# Side-chain variants of a minibinder against Cu-Zn superoxide dismutase

Target, superoxide dismutase [Cu-Zn]: MKTFPKIWFAVALSAAAALPMTAQTAAPKSVTVQFKTSDGKDAGTAVLKRKKGAVAVKVALKNLPPGEHAIHIHQNAKCDAPDFKTAGGHFNPSGKKHGIDSPDGHHNGDMPLNLIVGADGTVKTAFLAKDVTLDPSAPNSVFANGGTAFIIHEKADDMKTDPTGNAGGRIACGLITQQ

Starting minibinder, 67 residues: QRRRVDRYRYYQLAWWAVEGDGPYSMEELRALLTDEEFDEVRILVSDDDDDDDDEDEEERRRRRRRR

Predicted starting complex, target first:
């Protein structure tokens, strides 16, 4: 380390961190979520993909009771059967009240629909989750605090009533984690 | 609630559009859906990157200007 110019050139050439375009593309473009029912059956999958200003969610679910069921993102990446209580409340870094249709805003984990499960116990649909991101550095990241979980509820979300939309118990869960 | 039953057809169409093997083209979906619904479907079926659509449109404009 005798000459100042050689150290400068060596540091500059090995400065891989000076590639500005790579640091912002580390966020995953997609993640697959595996669901289990409260009694341990496979309940299918969701695929989350990064889109412009939103997360696209494609669900293909099974072994669910027919009817309407709420779906939410909950704050903890824990799917401890049978009640999934350790998943905690709805993911809510913005500090708002429940309900897509609420004048007081809505939880980041609130979804724009109820699932309509057919007589065969299945549902396939796609929708946008506009209040979360797959960017791990964002406060509304689905990866915040080690991750989040999708929860499917026993009842429909009424889309207005804090804190849960009267959605009832938790019947299926899927972890949303990086890797 | 008010949209649950009326929106069932929309979510079915959205699923088919994402799969890419449904009974309707994007042009046919534009005719069947509201502007808002069609914008959502367009986002659902787009490329993975947030900026890809903007870059593609800008590059298409550049190519047209050269011609």
């Amino acid at each position: 380390m005798k000459t100042f110019p050689k150290i400068w050139f060596a540091v500059a050439l090995s400065a891989a961190a000076a590639l500005p375009m790579t640091a912002q593309t580390a966020a995953p473009k997609s993640v697959t979520v595996q669901f289990k029912t409260s009694d341990g059956k496979d309940a299918g999958t969701a695929v989350l993909k990064r889109k412009k200003g939103a997360v696209a969610v494609k669900v293909a679910l099974k072994n669910l009771p027919p009817g309407e069921h709420a779906i939410h993102i909950h704050q903890n990446a824990k799917c401890d059967a049978p009640d999934f209580k350790t998943a905690g409340g709805h993911f809510n870094p913005s500090g708002k009240k429940h309900g897509i249709d609420s004048p007081d805003g809505h939880h980041n984990g609130d979804m724009p629909l109820n699932l309509i499960v057919g007589a065969d116990g299945t549902v396939k649909t796609a929708f946008l989750a506009k209040d979360v991101t797959l960017d791990p550095s964002a406060p509304n990241s689905v990866f915040a605090n080690g991750g989040t979980a999708f929860i499917i509820h026993e009842k429909a979300d009424d889309m207005k009533t804090d804190p849960t939309g009267n959605a009832g118990g938790r019947i299926a869960c899927g972890l949303i984690t990086q890797q | 609630q008010r949209r649950r039953v009326d929106r069932y057809r929309y979510y079915q169409l959205a699923w088919w559009a994402v799969e890419g093997d449904g009974p309707y083209s994007m042009e046919e979906l534009r005719a069947l859906l509201t502007d808002e619904e069609f914008d959502e479907v367009r986002i659902l079926v787009s490329d993975d990157d947030d900026d890809d659509d903007d870059e593609d449109e800008e590059e298409r404009r550049r190519r047209r200007r050269r011609r």

The site is a surface of strands and adjoining loops, where hydrophobic side chains lie among lysines. On binder helix 1, Tyr8, Tyr11 and Trp15 cover the target's Leu113, Ile116, Lys58, Lys124, Thr125 and Phe127. On helix 3, Glu40, Ile43 and Leu44 gather around target Leu128, and the acidic loop that follows lies beside target Lys29, Arg50 and Lys51.

All structures and binding outcomes here come from computation, not experiment. Each variant is compared with its parent, the best design up to that point.

## Isoleucine in place of Arg4, aspartate in place of Ser46

With these two loop edits, the variant performs about as well as the parent in silico. Position 4 has no lasting contact with the target as either residue. Asp46 keeps the backbone hydrogen bond that Ser46 makes to target Lys51, a bond that probably depends little on the side chain. Neither edit is kept.

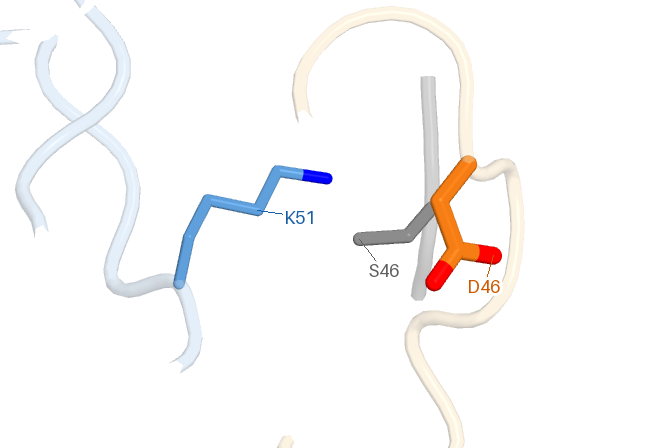
Aspartate (orange) in place of Ser46 (gray), with target Lys51 (blue). Here and below, any dashes link polar atoms that lie close in one sampled model; the text counts only contacts that most of the models share.

## Methionine in place of Ala14

Methionine at this helix 1 position leaves predicted binding essentially unchanged. Alanine only grazes target Ala126, whereas the longer, flexible methionine rests against it. The added contact brings no evident benefit, and the parent stands.

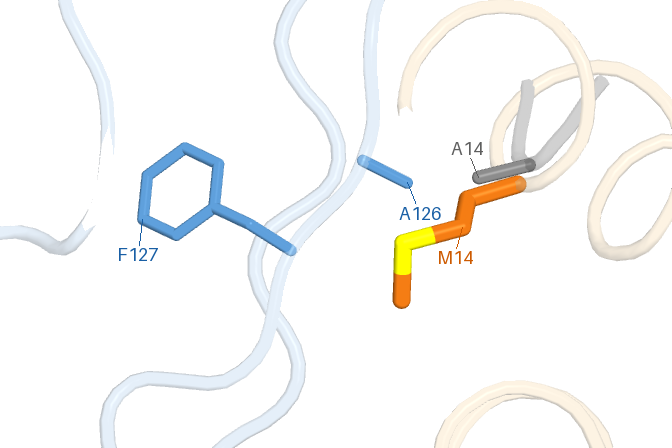
Methionine in place of Ala14, with target Ala126 and Phe127.

## Isoleucine in place of Asp50

The Ile50 variant is neither a better nor a poorer predicted binder. This loop residue only brushes target Arg50 whether it is acidic or hydrophobic, which may explain why losing the charge matters so little. Asp50 stays.

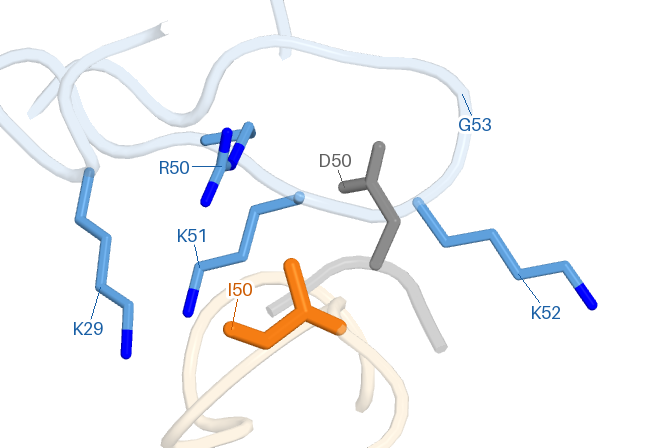
Isoleucine in place of Asp50, with target Lys29, Arg50, Lys51 and Lys52.

## Histidine in place of Arg4

Histidine here roughly matches the parent in silico and is not carried forward. Like arginine and isoleucine, it forms no persistent contact with the target, so this loop position appears to contribute little.

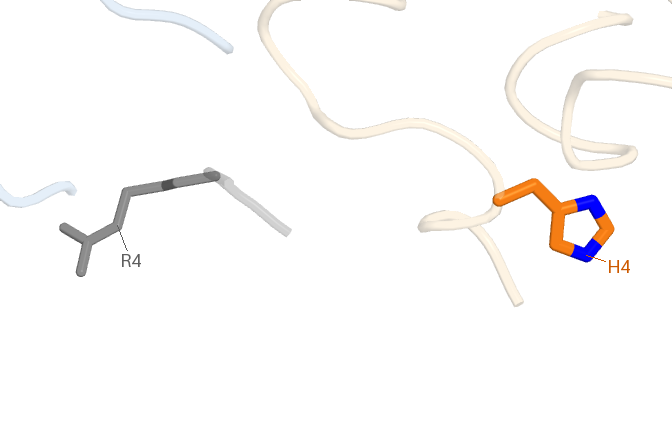
Histidine in place of Arg4, with the old binder overlaid on the new pose and no target residue near enough to draw.

## Phenylalanine in place of Leu44

This helix 3 edit gives a poorer predicted binder. Leu44 nestles against target Ala56, Phe127 and Leu128 and makes a backbone hydrogen bond to Lys51. The variant cannot be placed reliably on the target, so its contacts are unknown. A larger, rigid ring may fit badly in a space that suits leucine. Leu44 remains.

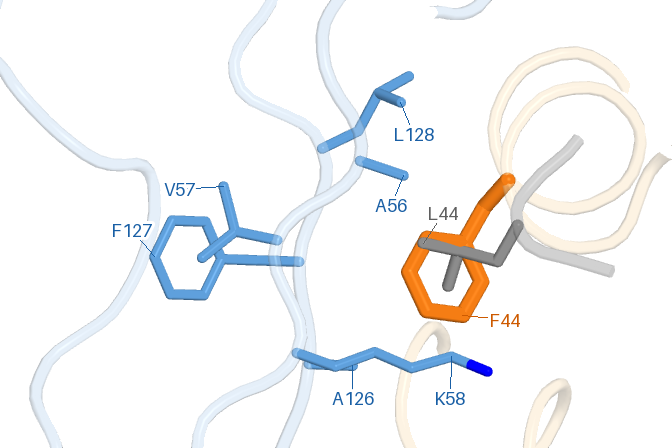
Phenylalanine in place of Leu44, with target residues including Ala56, Phe127 and Leu128.

## Leucine in place of Glu40, isoleucine in place of Leu44

Together, these helix 3 edits underperform in silico and are dropped. In the parent, Glu40 lies against target Leu128 and forms a salt bridge with Lys130, while Leu44 occupies the patch by target Ala56. The variant's position on the target is uncertain. Leucine cannot form the salt bridge, and isoleucine branches closer to the backbone than leucine does, so either edit or both could be responsible.

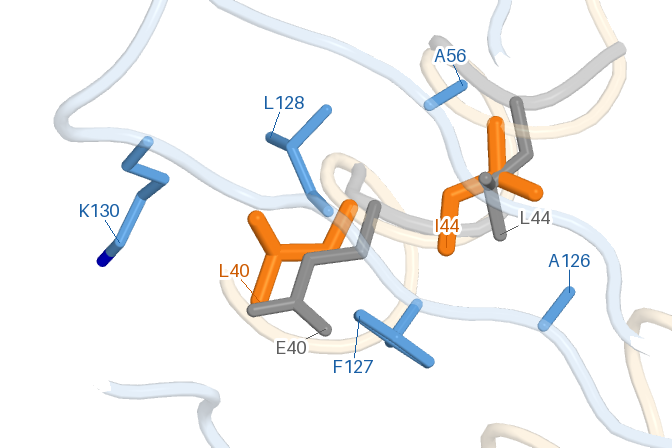
Leucine in place of Glu40 and isoleucine in place of Leu44, with target Ala56, Phe127, Leu128 and Lys130.

## Phenylalanine in place of Arg30, glycine in place of Asp48

Predicted binding holds level with this pair. Position 30, on helix 2, does not engage the target steadily before or after, and loop position 48 only skims target Arg50 and Lys51 as either residue. Both seem peripheral, and the parent is retained.

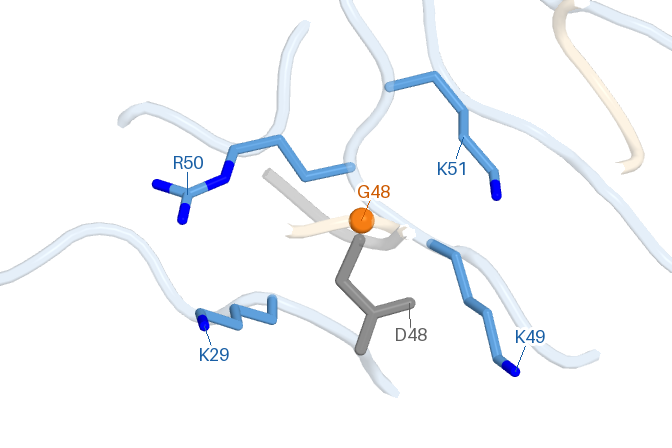
Glycine in place of Asp48, with target Lys29, Lys49, Arg50 and Lys51.

## Leucine in place of Ala14

The Leu14 variant outperforms the parent in silico and replaces it. Leucine presses against target Ala126, which alanine scarcely reaches, and the binder shifts on the target. Binder Arg7 gains a salt bridge with target Glu68 and binder Tyr11 meets target Ile116, while binder Ile43 loses contact with target Lys51.

Methionine also reaches Ala126 without benefit, so that contact alone is an unlikely explanation. Leucine's branched shape may instead favor a better seating of helix 1.

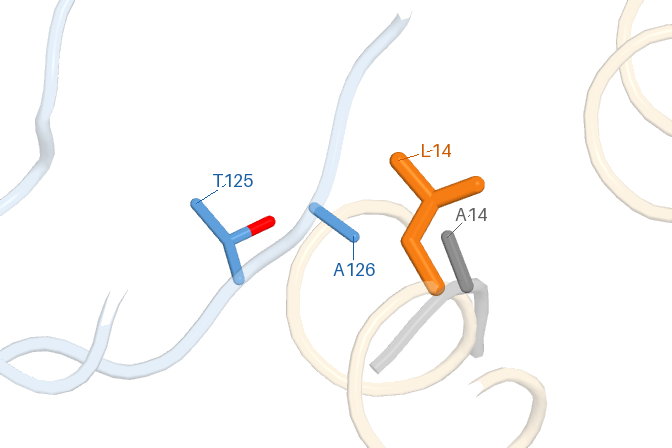
Leucine in place of Ala14, with target Thr125 and Ala126.

## Serine in place of Asp52

Serine at this loop position makes no appreciable difference in silico. Asp52 has a marginal contact with target Arg50, and serine has no stable one, suggesting that the contact is dispensable. The edit is not adopted.

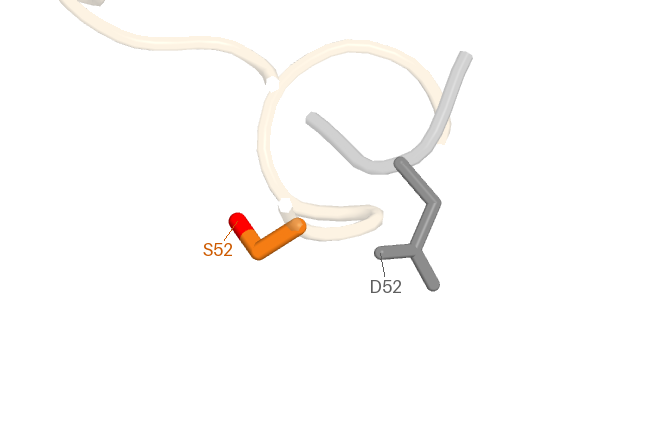
Serine in place of Asp52, with the old binder overlaid on the new pose and no target residue near enough to draw.

## Isoleucine in place of Tyr8, threonine in place of Glu40

The variant carrying both is a far better predicted binder and becomes the parent. Each smaller side chain keeps its predecessor's partner: Ile8 on helix 1 lies against target Ile116, and Thr40 on helix 3 against target Leu128. Elsewhere, binder Tyr11 gains a hydrogen bond to the backbone of target Asn114 and settles against Asn114 and Thr125. Binder Leu44 gives up contact with target Ala126 and Phe127.

Compact side chains may suit these aliphatic partners and let Tyr11 sit closer, but the gain cannot be assigned to either edit alone.

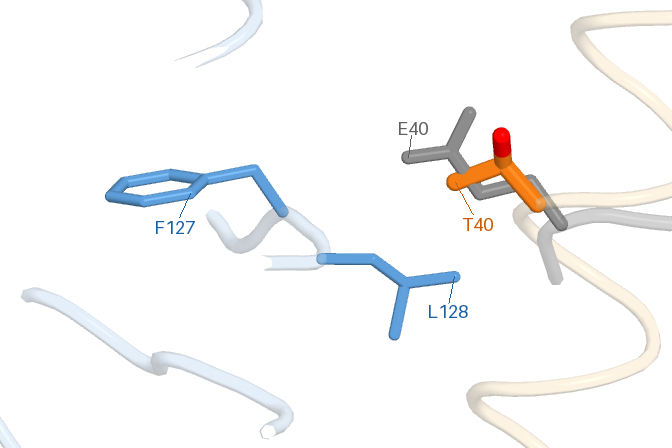
Threonine in place of Glu40, with target Phe127 and Leu128.

## Valine in place of Leu44

Valine underperforms by a wide margin in silico. The parent's Leu44 touches target Ala56 and Leu128 and keeps its backbone hydrogen bond to Lys51, whereas the variant yields no dependable bound arrangement. Valine may be too short to fill the space. The phenylalanine and isoleucine variants also fare worse, the latter with a second edit, which suggests that shape matters here beyond hydrophobicity. Leu44 is kept.

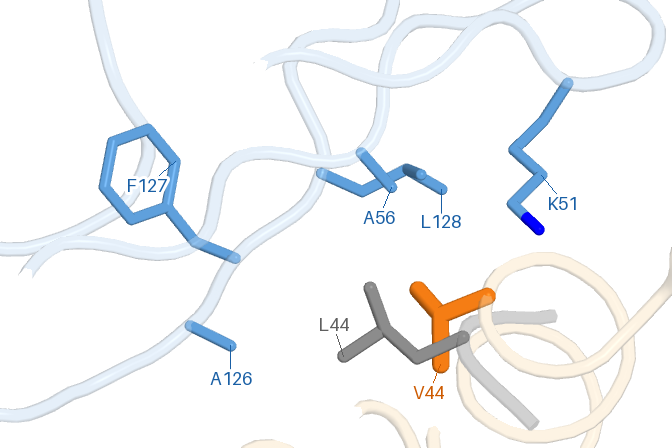
Valine in place of Leu44, with target residues including Lys51, Ala56 and Leu128.

## Isoleucine in place of Trp15

This helix 1 edit produces a much poorer predicted binder and is discarded. Trp15 spreads across target Lys58, Ala60, Lys124 and Thr125, its broad ring well suited to the hydrocarbon stems of the lysines. Isoleucine retains only Lys124. Binder Arg7 and Ile8 also lose target Ile116, and Tyr11 no longer rests against target Asn114. Binder Leu44 regains target Ala126 and Phe127, evidently without compensating.

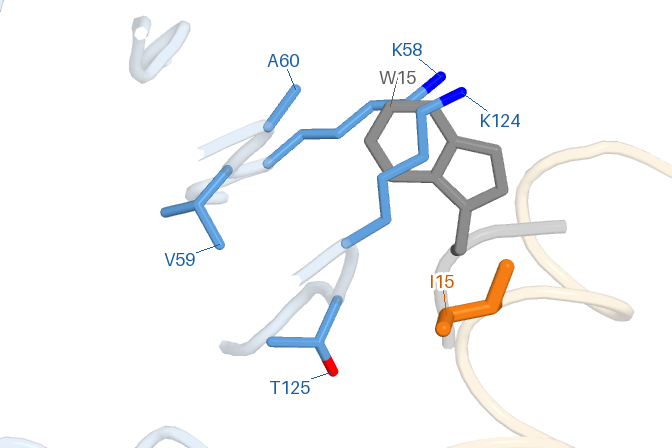
Isoleucine in place of Trp15, with target Lys58, Ala60, Lys124 and Thr125.

## Valine in place of Trp15

With valine here, the variant falls far behind the parent in silico. Of tryptophan's target partners, only Thr125 remains. Binder Ile8 leaves target Ile116, and Tyr11 loses both its packing and its hydrogen bond at target Asn114, although Leu44 again recovers target Ala126 and Phe127. Small branched residues seem unable to span the strands and hold helix 1 in position. Trp15 stays.

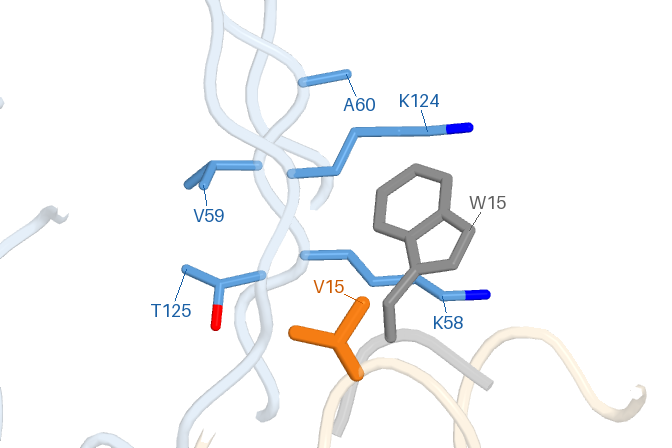
Valine in place of Trp15, with target Lys58, Ala60, Lys124 and Thr125.

## Valine in place of Tyr11, arginine in place of Glu57

This combination is a poorer predicted binder and is set aside. On helix 1, Val11 still touches target Ile116 and Thr125 and keeps the backbone hydrogen bond to Thr125. It loses tyrosine's contacts with Leu113 and Asn114, including the hydrogen bond to the Asn114 backbone. Binder Arg7 and Val18 part from target Ile116 and Ala126, respectively. Meanwhile, Leu44 gains target Ala126 and Phe127, and Asp48 forms a salt bridge with target Lys49.

Position 57, on helix 4, has no sustained contact either way. The short, nonpolar valine is thus the likelier cause, though it is not tested alone.

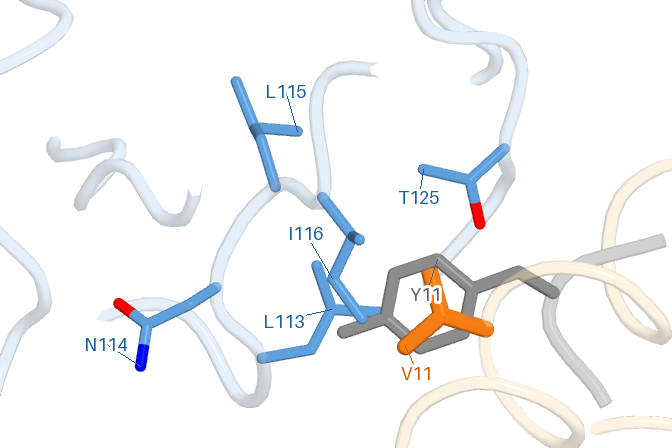
Valine in place of Tyr11, with target Leu113, Asn114, Ile116 and Thr125.

## Glutamate in place of Asp54

The Glu54 variant is on a par with the parent in silico. The edit preserves the charge at a helix 4 position where neither residue holds on to the target, and it is not kept.

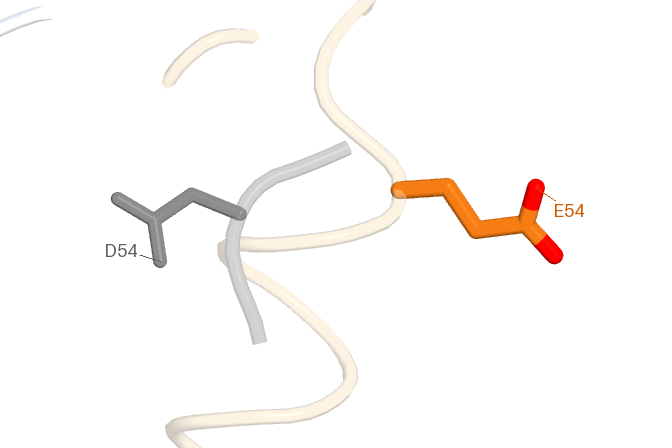
Glutamate in place of Asp54, with the old binder overlaid on the new pose and no target residue near enough to draw.

## Leucine in place of Gly22

Leucine in this loop makes a better predicted binder, which becomes the parent. Neither residue is in steady contact with the target, so the contacts do not explain the gain. Replacing a flexible glycine might stiffen the loop after helix 1, but that is conjecture.

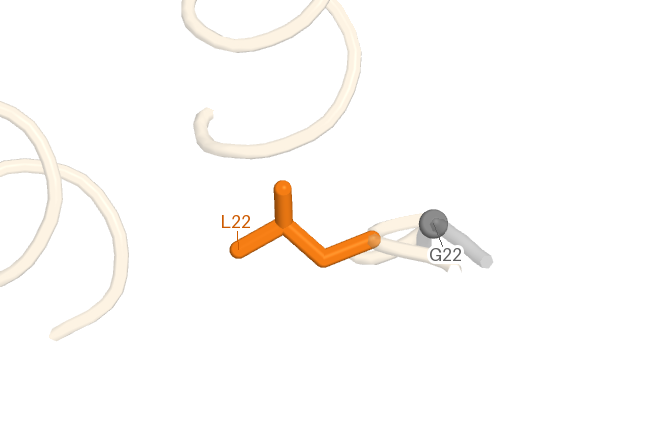
Leucine in place of Gly22, with no target residue near enough to draw.

## Glutamine in place of Tyr11

Glutamine performs much like tyrosine in silico. It keeps the contacts with target Ile116 and Thr125, including the backbone hydrogen bond to Thr125. It loses Leu113 and Asn114 but hydrogen-bonds to the backbone of Ile116 instead, and binder Asp48 comes to lie against target Lys51. Set beside the valine variant, this suggests that reaching the target loop's backbone with a polar group matters more than having a ring. The parent keeps Tyr11.

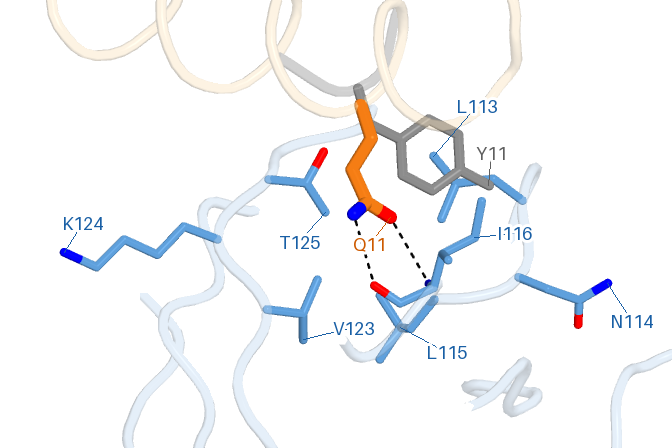
Glutamine in place of Tyr11, with target residues including Leu113, Asn114, Ile116 and Thr125.

## The resulting design and the target's preferences

Best design overall: QRRRVDRIRYYQLLWWAVEGDLPYSMEELRALLTDEEFDTVRILVSDDDDDDDDEDEEERRRRRRRR

It carries isoleucine in place of Tyr8, leucine in place of Ala14, leucine in place of Gly22 and threonine in place of Glu40. It is a far better predicted binder than the starting design, and its interface is modelled with confidence.

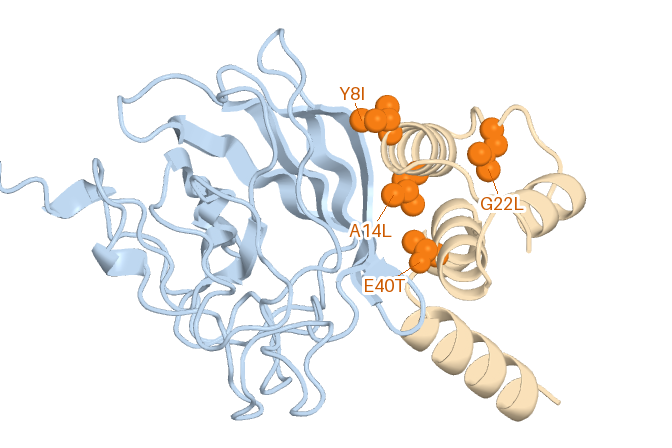
The final complex, with the target in pale blue, the binder in pale orange and the side chains that differ from the start as orange spheres.

The predictions favor an interface carried by binder helices 1 and 3. On helix 1, they favor tryptophan at 15 across target Lys58, Ala60, Lys124 and Thr125, and leucine at 14 against target Ala126. Position 11 suits a long hydrogen-bonding residue, tyrosine or glutamine, that reaches the target's loop backbone. Binder Arg7 and Glu19 add salt bridges to target Glu68 and Lys58, though no variant tests them.

On helix 3, leucine is preferred at 44, against target Ala56 and Leu128. Threonine at 40 and isoleucine at 8 are favored as a pair, and leucine at 22 helps without a steady target contact. The edits tried in the acidic loop make little difference. The predictions argue against small branched residues at 15, and probably at 11, and against exchanging Leu44 for a bulkier or shorter hydrophobic side chain.